The target was a Hedgehog/Intein (Hint) domain-containing protein from Paracoccus.

Target sequence: MPCFTAGVRLLTAKGQRPVEKIAVGDLVETADNGLQPVRWVGSRTLDAVDLAAAPELRPIRIARGALGDGLPKRDIMVSPQHRMLVRSAIAQRMFGADEVLVAAKHLVGLAGVSVADDVTEVTYLHLLFDRHEVVFAEGARSETLYVGAEALRSVGEAARAEILALFPQLAQGADTAGARMFLTGRQGRDLAAQHAGVALQ

Starting nanobody, numbered sequentially along the chain: QVQLVESGGGLVQPRGSLRLSCAASGFTSSIIRMSWYRQAPGKEREMVSTIFIIDGIINYSDSVKGRFTISRDNAKNTVYLHMNSLKPEDTAVYYCNAKLNSGSPWGQGTQVTVSS

Predicted complex (target, then binder):
Amino acid sequence: MPCFTAGVRLLTAKGQRPVEKIAVGDLVETADNGLQPVRWVGSRTLDAVDLAAAPELRPIRIARGALGDGLPKRDIMVSPQHRMLVRSAIAQRMFGADEVLVAAKHLVGLAGVSVADDVTEVTYLHLLFDRHEVVFAEGARSETLYVGAEALRSVGEAARAEILALFPQLAQGADTAGARMFLTGRQGRDLAAQHAGVALQ
Amino acid sequence: QVQLVESGGGLVQPRGSLRLSCAASGFTSSIIRMSWYRQAPGKEREMVSTIFIIDGIINYSDSVKGRFTISRDNAKNTVYLHMNSLKPEDTAVYYCNAKLNSGSPWGQGTQVTVSS
């Protein structure tokens, strides 16, 4: 599930704000649709026992500048399935799209992208909008929560009912449209390998 | 008020099978994980199996690997423990536990007895 960690700052109508301070109704800058109101916010805190039991849930650290153009402007941590927008001429040749969304765990082949094995507790936060959006996390373009079966499992019973009222197609098994092409795990790792030692552009 | 309701315990012969169920209700935040623990008389409660509800990640204790299977019903926030090849040392009260941001409630337990 796409999540930011506490402390990551998103660009909002009121400037950079830590994701844990963003509330329902706050206006967040999106790459495609200007300022958009947050419809729902959820969080979960994984402690050392949880991370030992599920090492696959350890956050991915993306170092300052690891995604090209000096971005992100600070180190960020995201959940492993959180998709980062990657713009690349190599992606255009490989997949027919120069901007793609790649899960952070599949970018570990890039310099400056690693599993944060030193983390003993992590708070994951996710934001839901009317559409799947791309937002600015420490300046780096990244996805918001993609509405699907995983999103519905991430919430309490009341919030699940609200999400299904907002997105009735989910009750029928239909997903919402993605903001960009999603790479598979193999495609993402192949892209990262092609960029080993070559800056993202 | 989160409630966990276990069912499916009972008396079974060695090498037999049982299926335990744990249904969660009344939660106002996401369930991070659901777990089965067991406690035999005179022993400490020990983890048997855990499933991270959102991500589907599963962990087993070494004593049950290959014999027990945890699964979830995505629609109902219910988890199952399928216990196969049961041994007398599996005799215990089995407890369901959930973790949420707000706390870690327990069910009341269900007795599993494997006759010798």

All structures and binding effects here were computed rather than measured, and they may be mistaken.

The first trial was I32F, in the nanobody's CDR1, and predicted affinity fell. Both side chains rested against R44, on a target strand. With the larger ring, binder S30 gained a backbone hydrogen bond to target A159, but binder N101 lost one to target T45, and packing thinned elsewhere. The ring may have unsettled its neighbors. The starting design remained the reference.

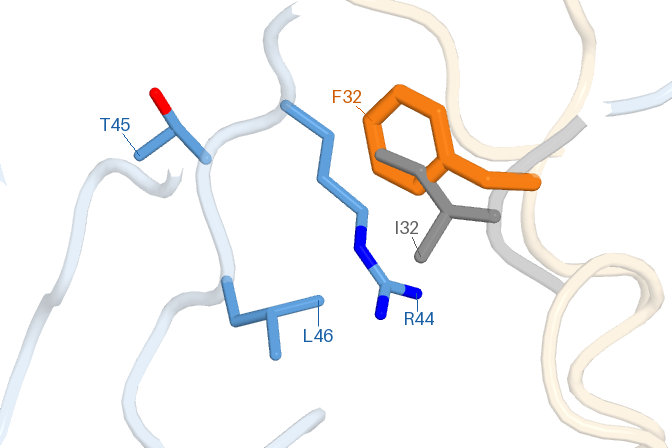
I32F beside target R44, T45 and L46, with the old side chain gray, the new one orange and target residues blue. Each close-up shows one of several predicted models, with close polar atoms joined by dashes; the text goes by what most predictions agree on, which may be fewer bonds.

S30N/N59L, spanning CDR1 and CDR2, gave a large predicted loss. Binder S30 had lain against target S154 and V155, while N59 only grazed target A53. The variant could not be placed reliably, so its contacts offered no explanation.

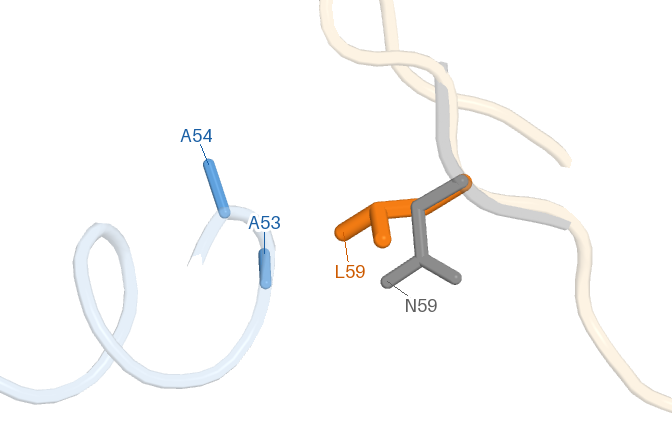
N59L near target A53 and A54, with the variant laid onto the earlier pose.

I32F/I58T was predicted to destabilize the complex strongly. F32 again met target R44, and binder N101 lost a hydrogen bond to target S43. Position 58, in CDR2, made no lasting contact as either residue, so any added cost from threonine was probably indirect.

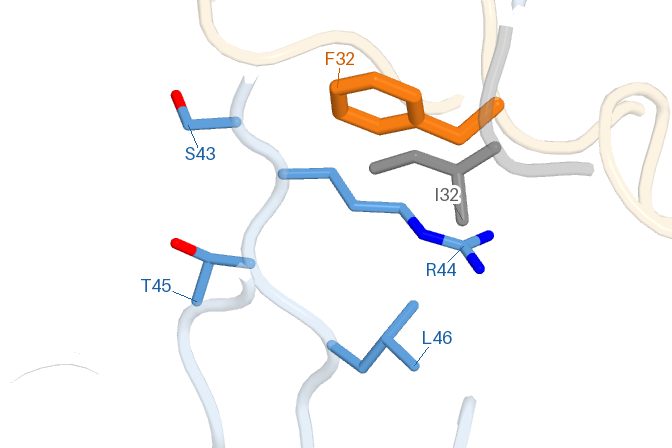
I32F beside target S43, R44, T45 and L46.

With S30N/F52L/D55E/I58T, predicted affinity rose. The pose shifted, and neither N30 nor T58 held a steady contact. In CDR2, F52 had covered target D50, A53, A54 and L57, whereas the smaller leucine kept only D50. E55 preserved the salt bridge to target R44 and the packing on L57, without aspartate's closeness to the like-charged target E150. Binder R33, already paired with target D50, now also reached D47 and V49, and K99 in CDR3 bonded to the backbone of target T45. These added polar links may have outweighed the lost packing. All four mutations were carried into the new reference.

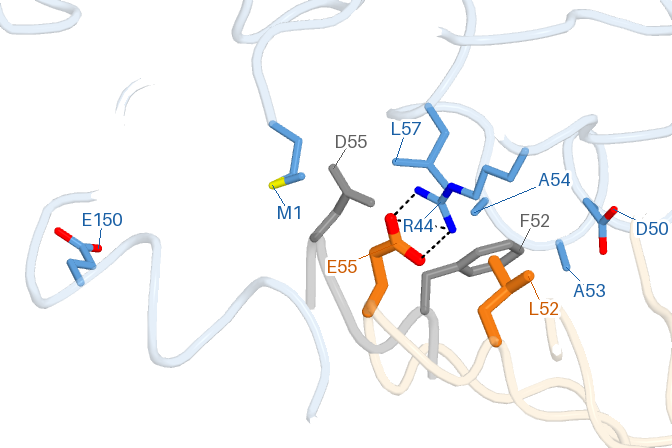
F52L and D55E among target M1, R44, D50, A53, A54, L57 and E150.

The next trial, E55D, lowered predicted affinity. Aspartate still paired with target R44 and touched L57, but neighboring binder I54 lost its packing on R44. Since the charge was unchanged, glutamate's extra carbon probably let the salt bridge form with the loop better seated.

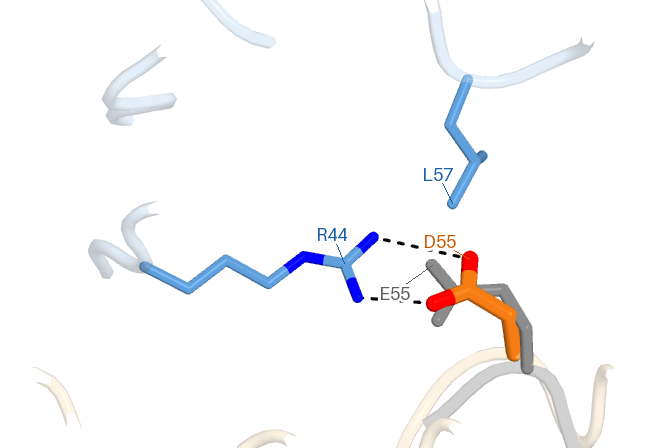
E55D beside target R44 and L57.

For S29I/I32V/R33T/I57L, the predicted loss was large. In the reference, these binder positions touched target A158, R44, the D47/D50 pair and A54, respectively. No dependable pose emerged for the variant. Removing the salt bridges of R33 was a plausible cause, though any of the four mutations could have contributed.

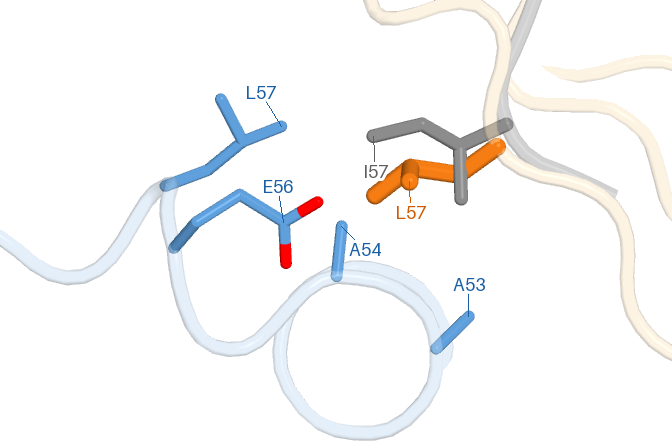
I57L near target A53, A54, E56 and L57, with the variant laid onto the earlier pose.

S29L/E55P was predicted to destabilize the complex. In CDR1, leucine touched target A158 just as serine had. Proline, uncharged and restrictive for a loop, gave up the salt bridge to target R44 and scarcely reached L57. Binder I54 picked up a backbone hydrogen bond to R44, apparently too little to compensate.

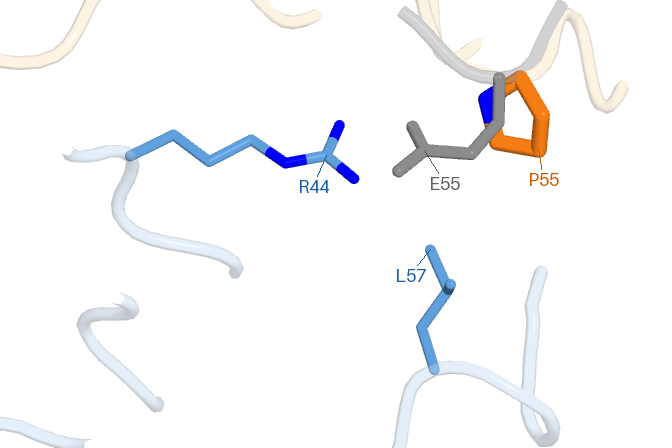
E55P beside target R44 and L57.

S29Y/L52M/N59F/N101V left predicted affinity about the same. Y29 and M52 kept their predecessors' partners, target A158 and D50, and F59 added packing on target A53. In CDR3, valine could not replace the hydrogen bonds from N101 to the backbone of target S43 and T45. Gains along the helix may have offset losses along the strand, and the reference stayed as it was.

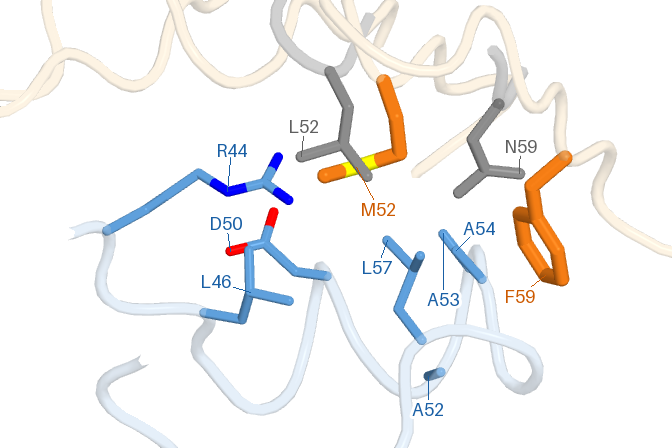
L52M and N59F among target R44, L46, D50, A52, A53, A54 and L57.

Predicted affinity fell with S29G/R33E/L52Y/N59D. The nanobody took a different pose, in which G29 brushed target M181, E33 bonded to the backbone of target A149 and E150, Y52 bonded to target R83, and D59 paired with target R153. Reversing the charge at position 33 would have set an acid against target D47 and D50, which may have driven the move.

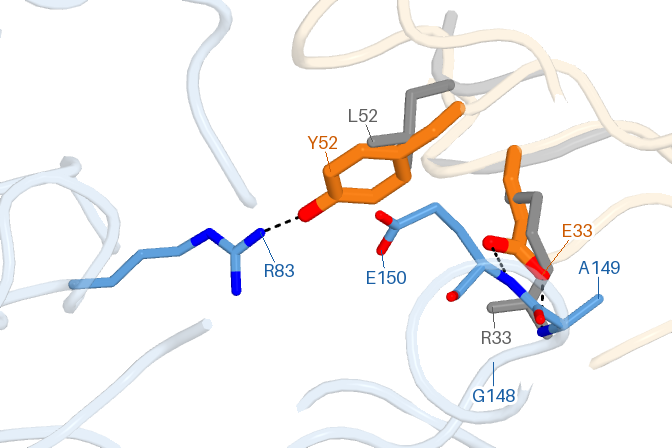
R33E and L52Y with target R83, G148, A149 and E150, with the old binder laid onto the new pose.

R33K alone produced a large predicted loss. Lysine kept the salt bridge to target D50 but missed D47 and V49, and binder K99 stopped packing on D47. Positive charge was evidently insufficient. Arginine's longer reach and broad guanidinium group probably allowed it to engage both aspartates at once.

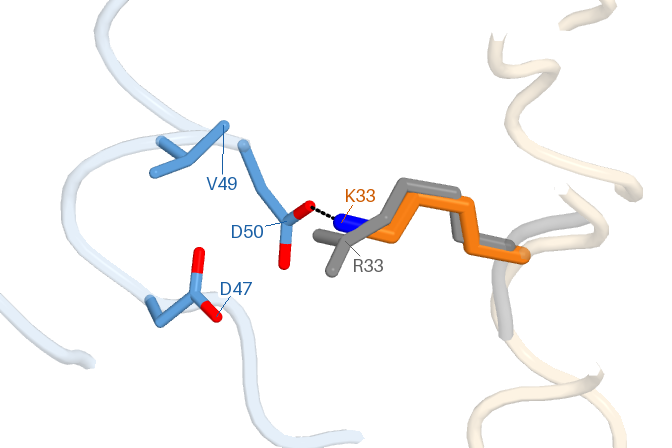
R33K facing target D47, V49 and D50.

I32F, tried on the current reference, gave a predicted gain. The ring again lay on target R44. Binder N30 gained a hydrogen bond to the backbone of target E157 and R33 packed on D50, although I54 left R44 and N101 lost its bond to T45. The same mutation had lowered predicted affinity in the starting design, so the shifted pose or altered neighbors probably accommodated the ring better. F32 joined the reference.

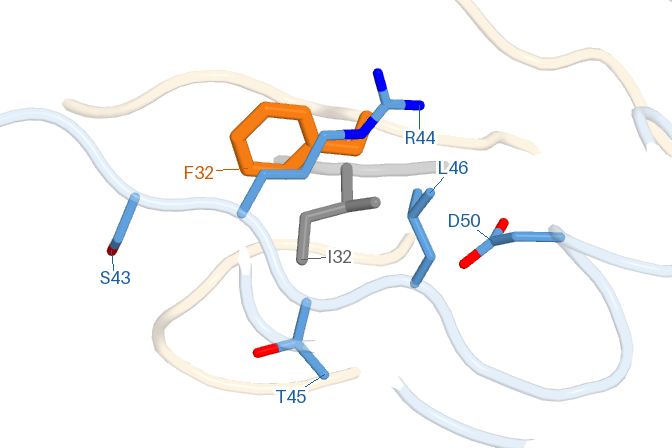
I32F among target S43, R44, T45, L46 and D50.

F32L/E55G sent predicted affinity sharply down. Leucine still touched target R44, but glycine had no side chain to pair with it or pack on L57. Binder N30 also lost its contacts with target V155, G156 and E157. Both sites may have suffered, and the trial did not separate the two mutations.

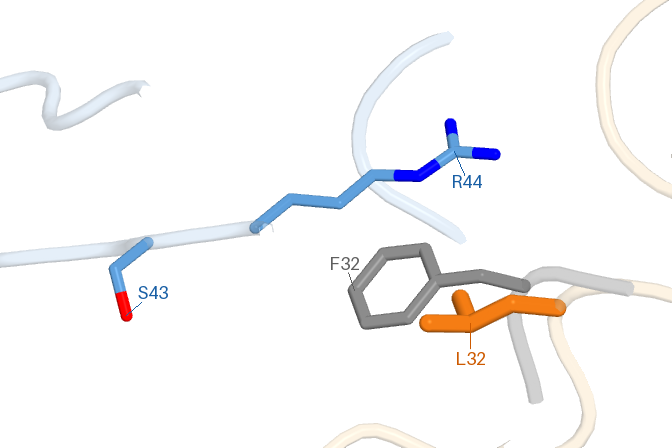
F32L beside target S43 and R44.

R33N/N101L was predicted to destabilize the complex markedly. Neutral N33 offered target D50 a hydrogen bond where arginine had made salt bridges to both D47 and D50. L101 touched target S43 but could no longer bond to it through its side chain. Given the result with lysine, losing arginine was the likelier main cause.

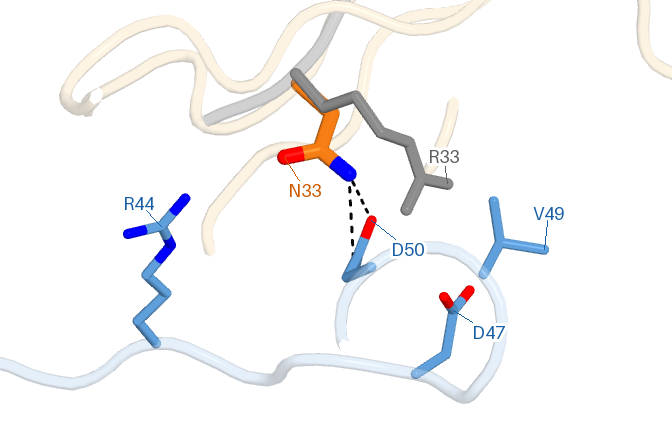
R33N near target R44, D47, V49 and D50.

A large predicted loss followed F32S/I54L. The small serine hardly reached target R44, and position 54 traded target S154 and G156 for R44 and V155. Binder N30 again lost its hold on target V155 through E157. That had now happened in both trials that removed F32, suggesting that the ring helped position CDR1, though neither tested it alone.

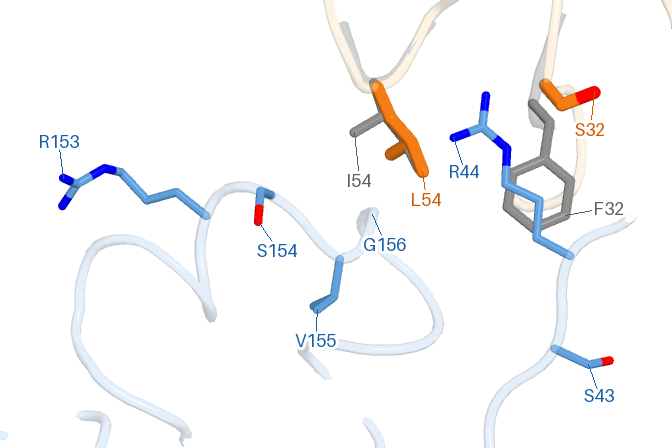
F32S and I54L among target S43, R44, R153, S154, V155 and G156.

N30D/I57N was predicted to stabilize the complex. D30 dropped the hydrogen bond to target V155 but kept those to the backbone of E157, A158 and A159, and added packing on A158. These residues begin a helix, where exposed backbone NH groups generally suit a negative side chain. In CDR2, I57 had merely rested on target A54, whereas N57 also packed on A53 and hydrogen-bonded to its backbone and to E56. Either mutation could have supplied the gain, and both were kept.

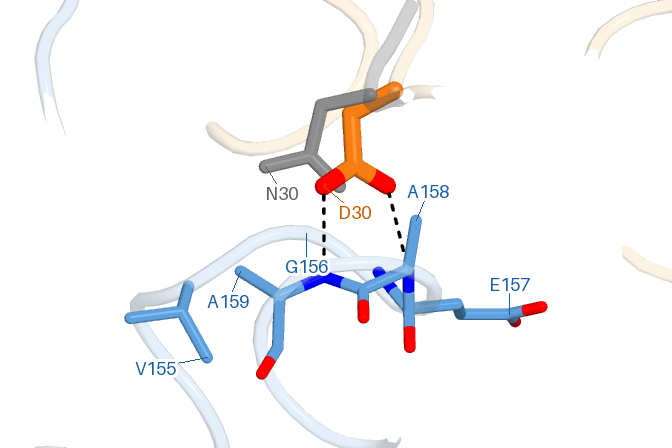
N30D beside target V155, G156, E157, A158 and A159.

That variant was the best overall. It carried S30D/I32F/F52L/D55E/I57N/I58T, with a confidently modelled interface and a large predicted gain over the start.

Final sequence: QVQLVESGGGLVQPRGSLRLSCAASGFTSDIFRMSWYRQAPGKEREMVSTILIIEGNTNYSDSVKGRFTISRDNAKNTVYLHMNSLKPEDTAVYYCNAKLNSGSPWGQGTQVTVSS

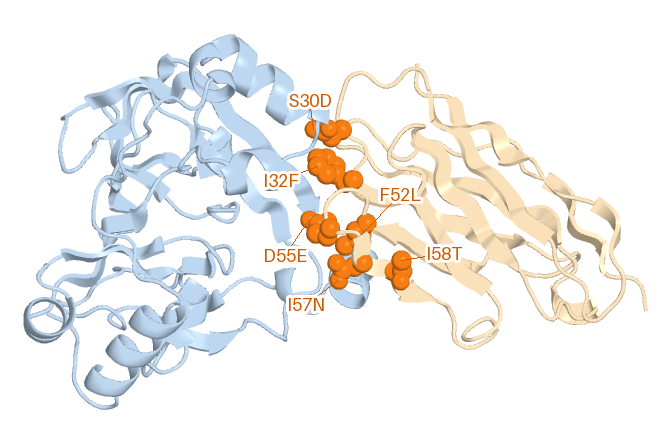
The final complex, with the target pale blue, the binder pale orange and the side chains that differ from the start as orange spheres.

Taken together, the predictions favored a binder that met this target's charges with side chains of the right reach. The clearest preferences were arginine at binder position 33, working beside K99 against target D47 and D50, and glutamate at 55, paired with target R44. Phenylalanine at 32 suited R44 too, but only once the surrounding mutations were in place.

Around that core, the best design used aspartate at 30 for the target backbone at E157 through A159, asparagine at 57 for target A53 and E56, and N101 for the backbone of target S43. Its L52 and I54 supplied nonpolar packing. The evidence for these was weaker, because they changed only in combinations. The predictions argued against replacing R33, even with lysine, against shortening E55 or removing its charge, and, more tentatively, against shrinking F32.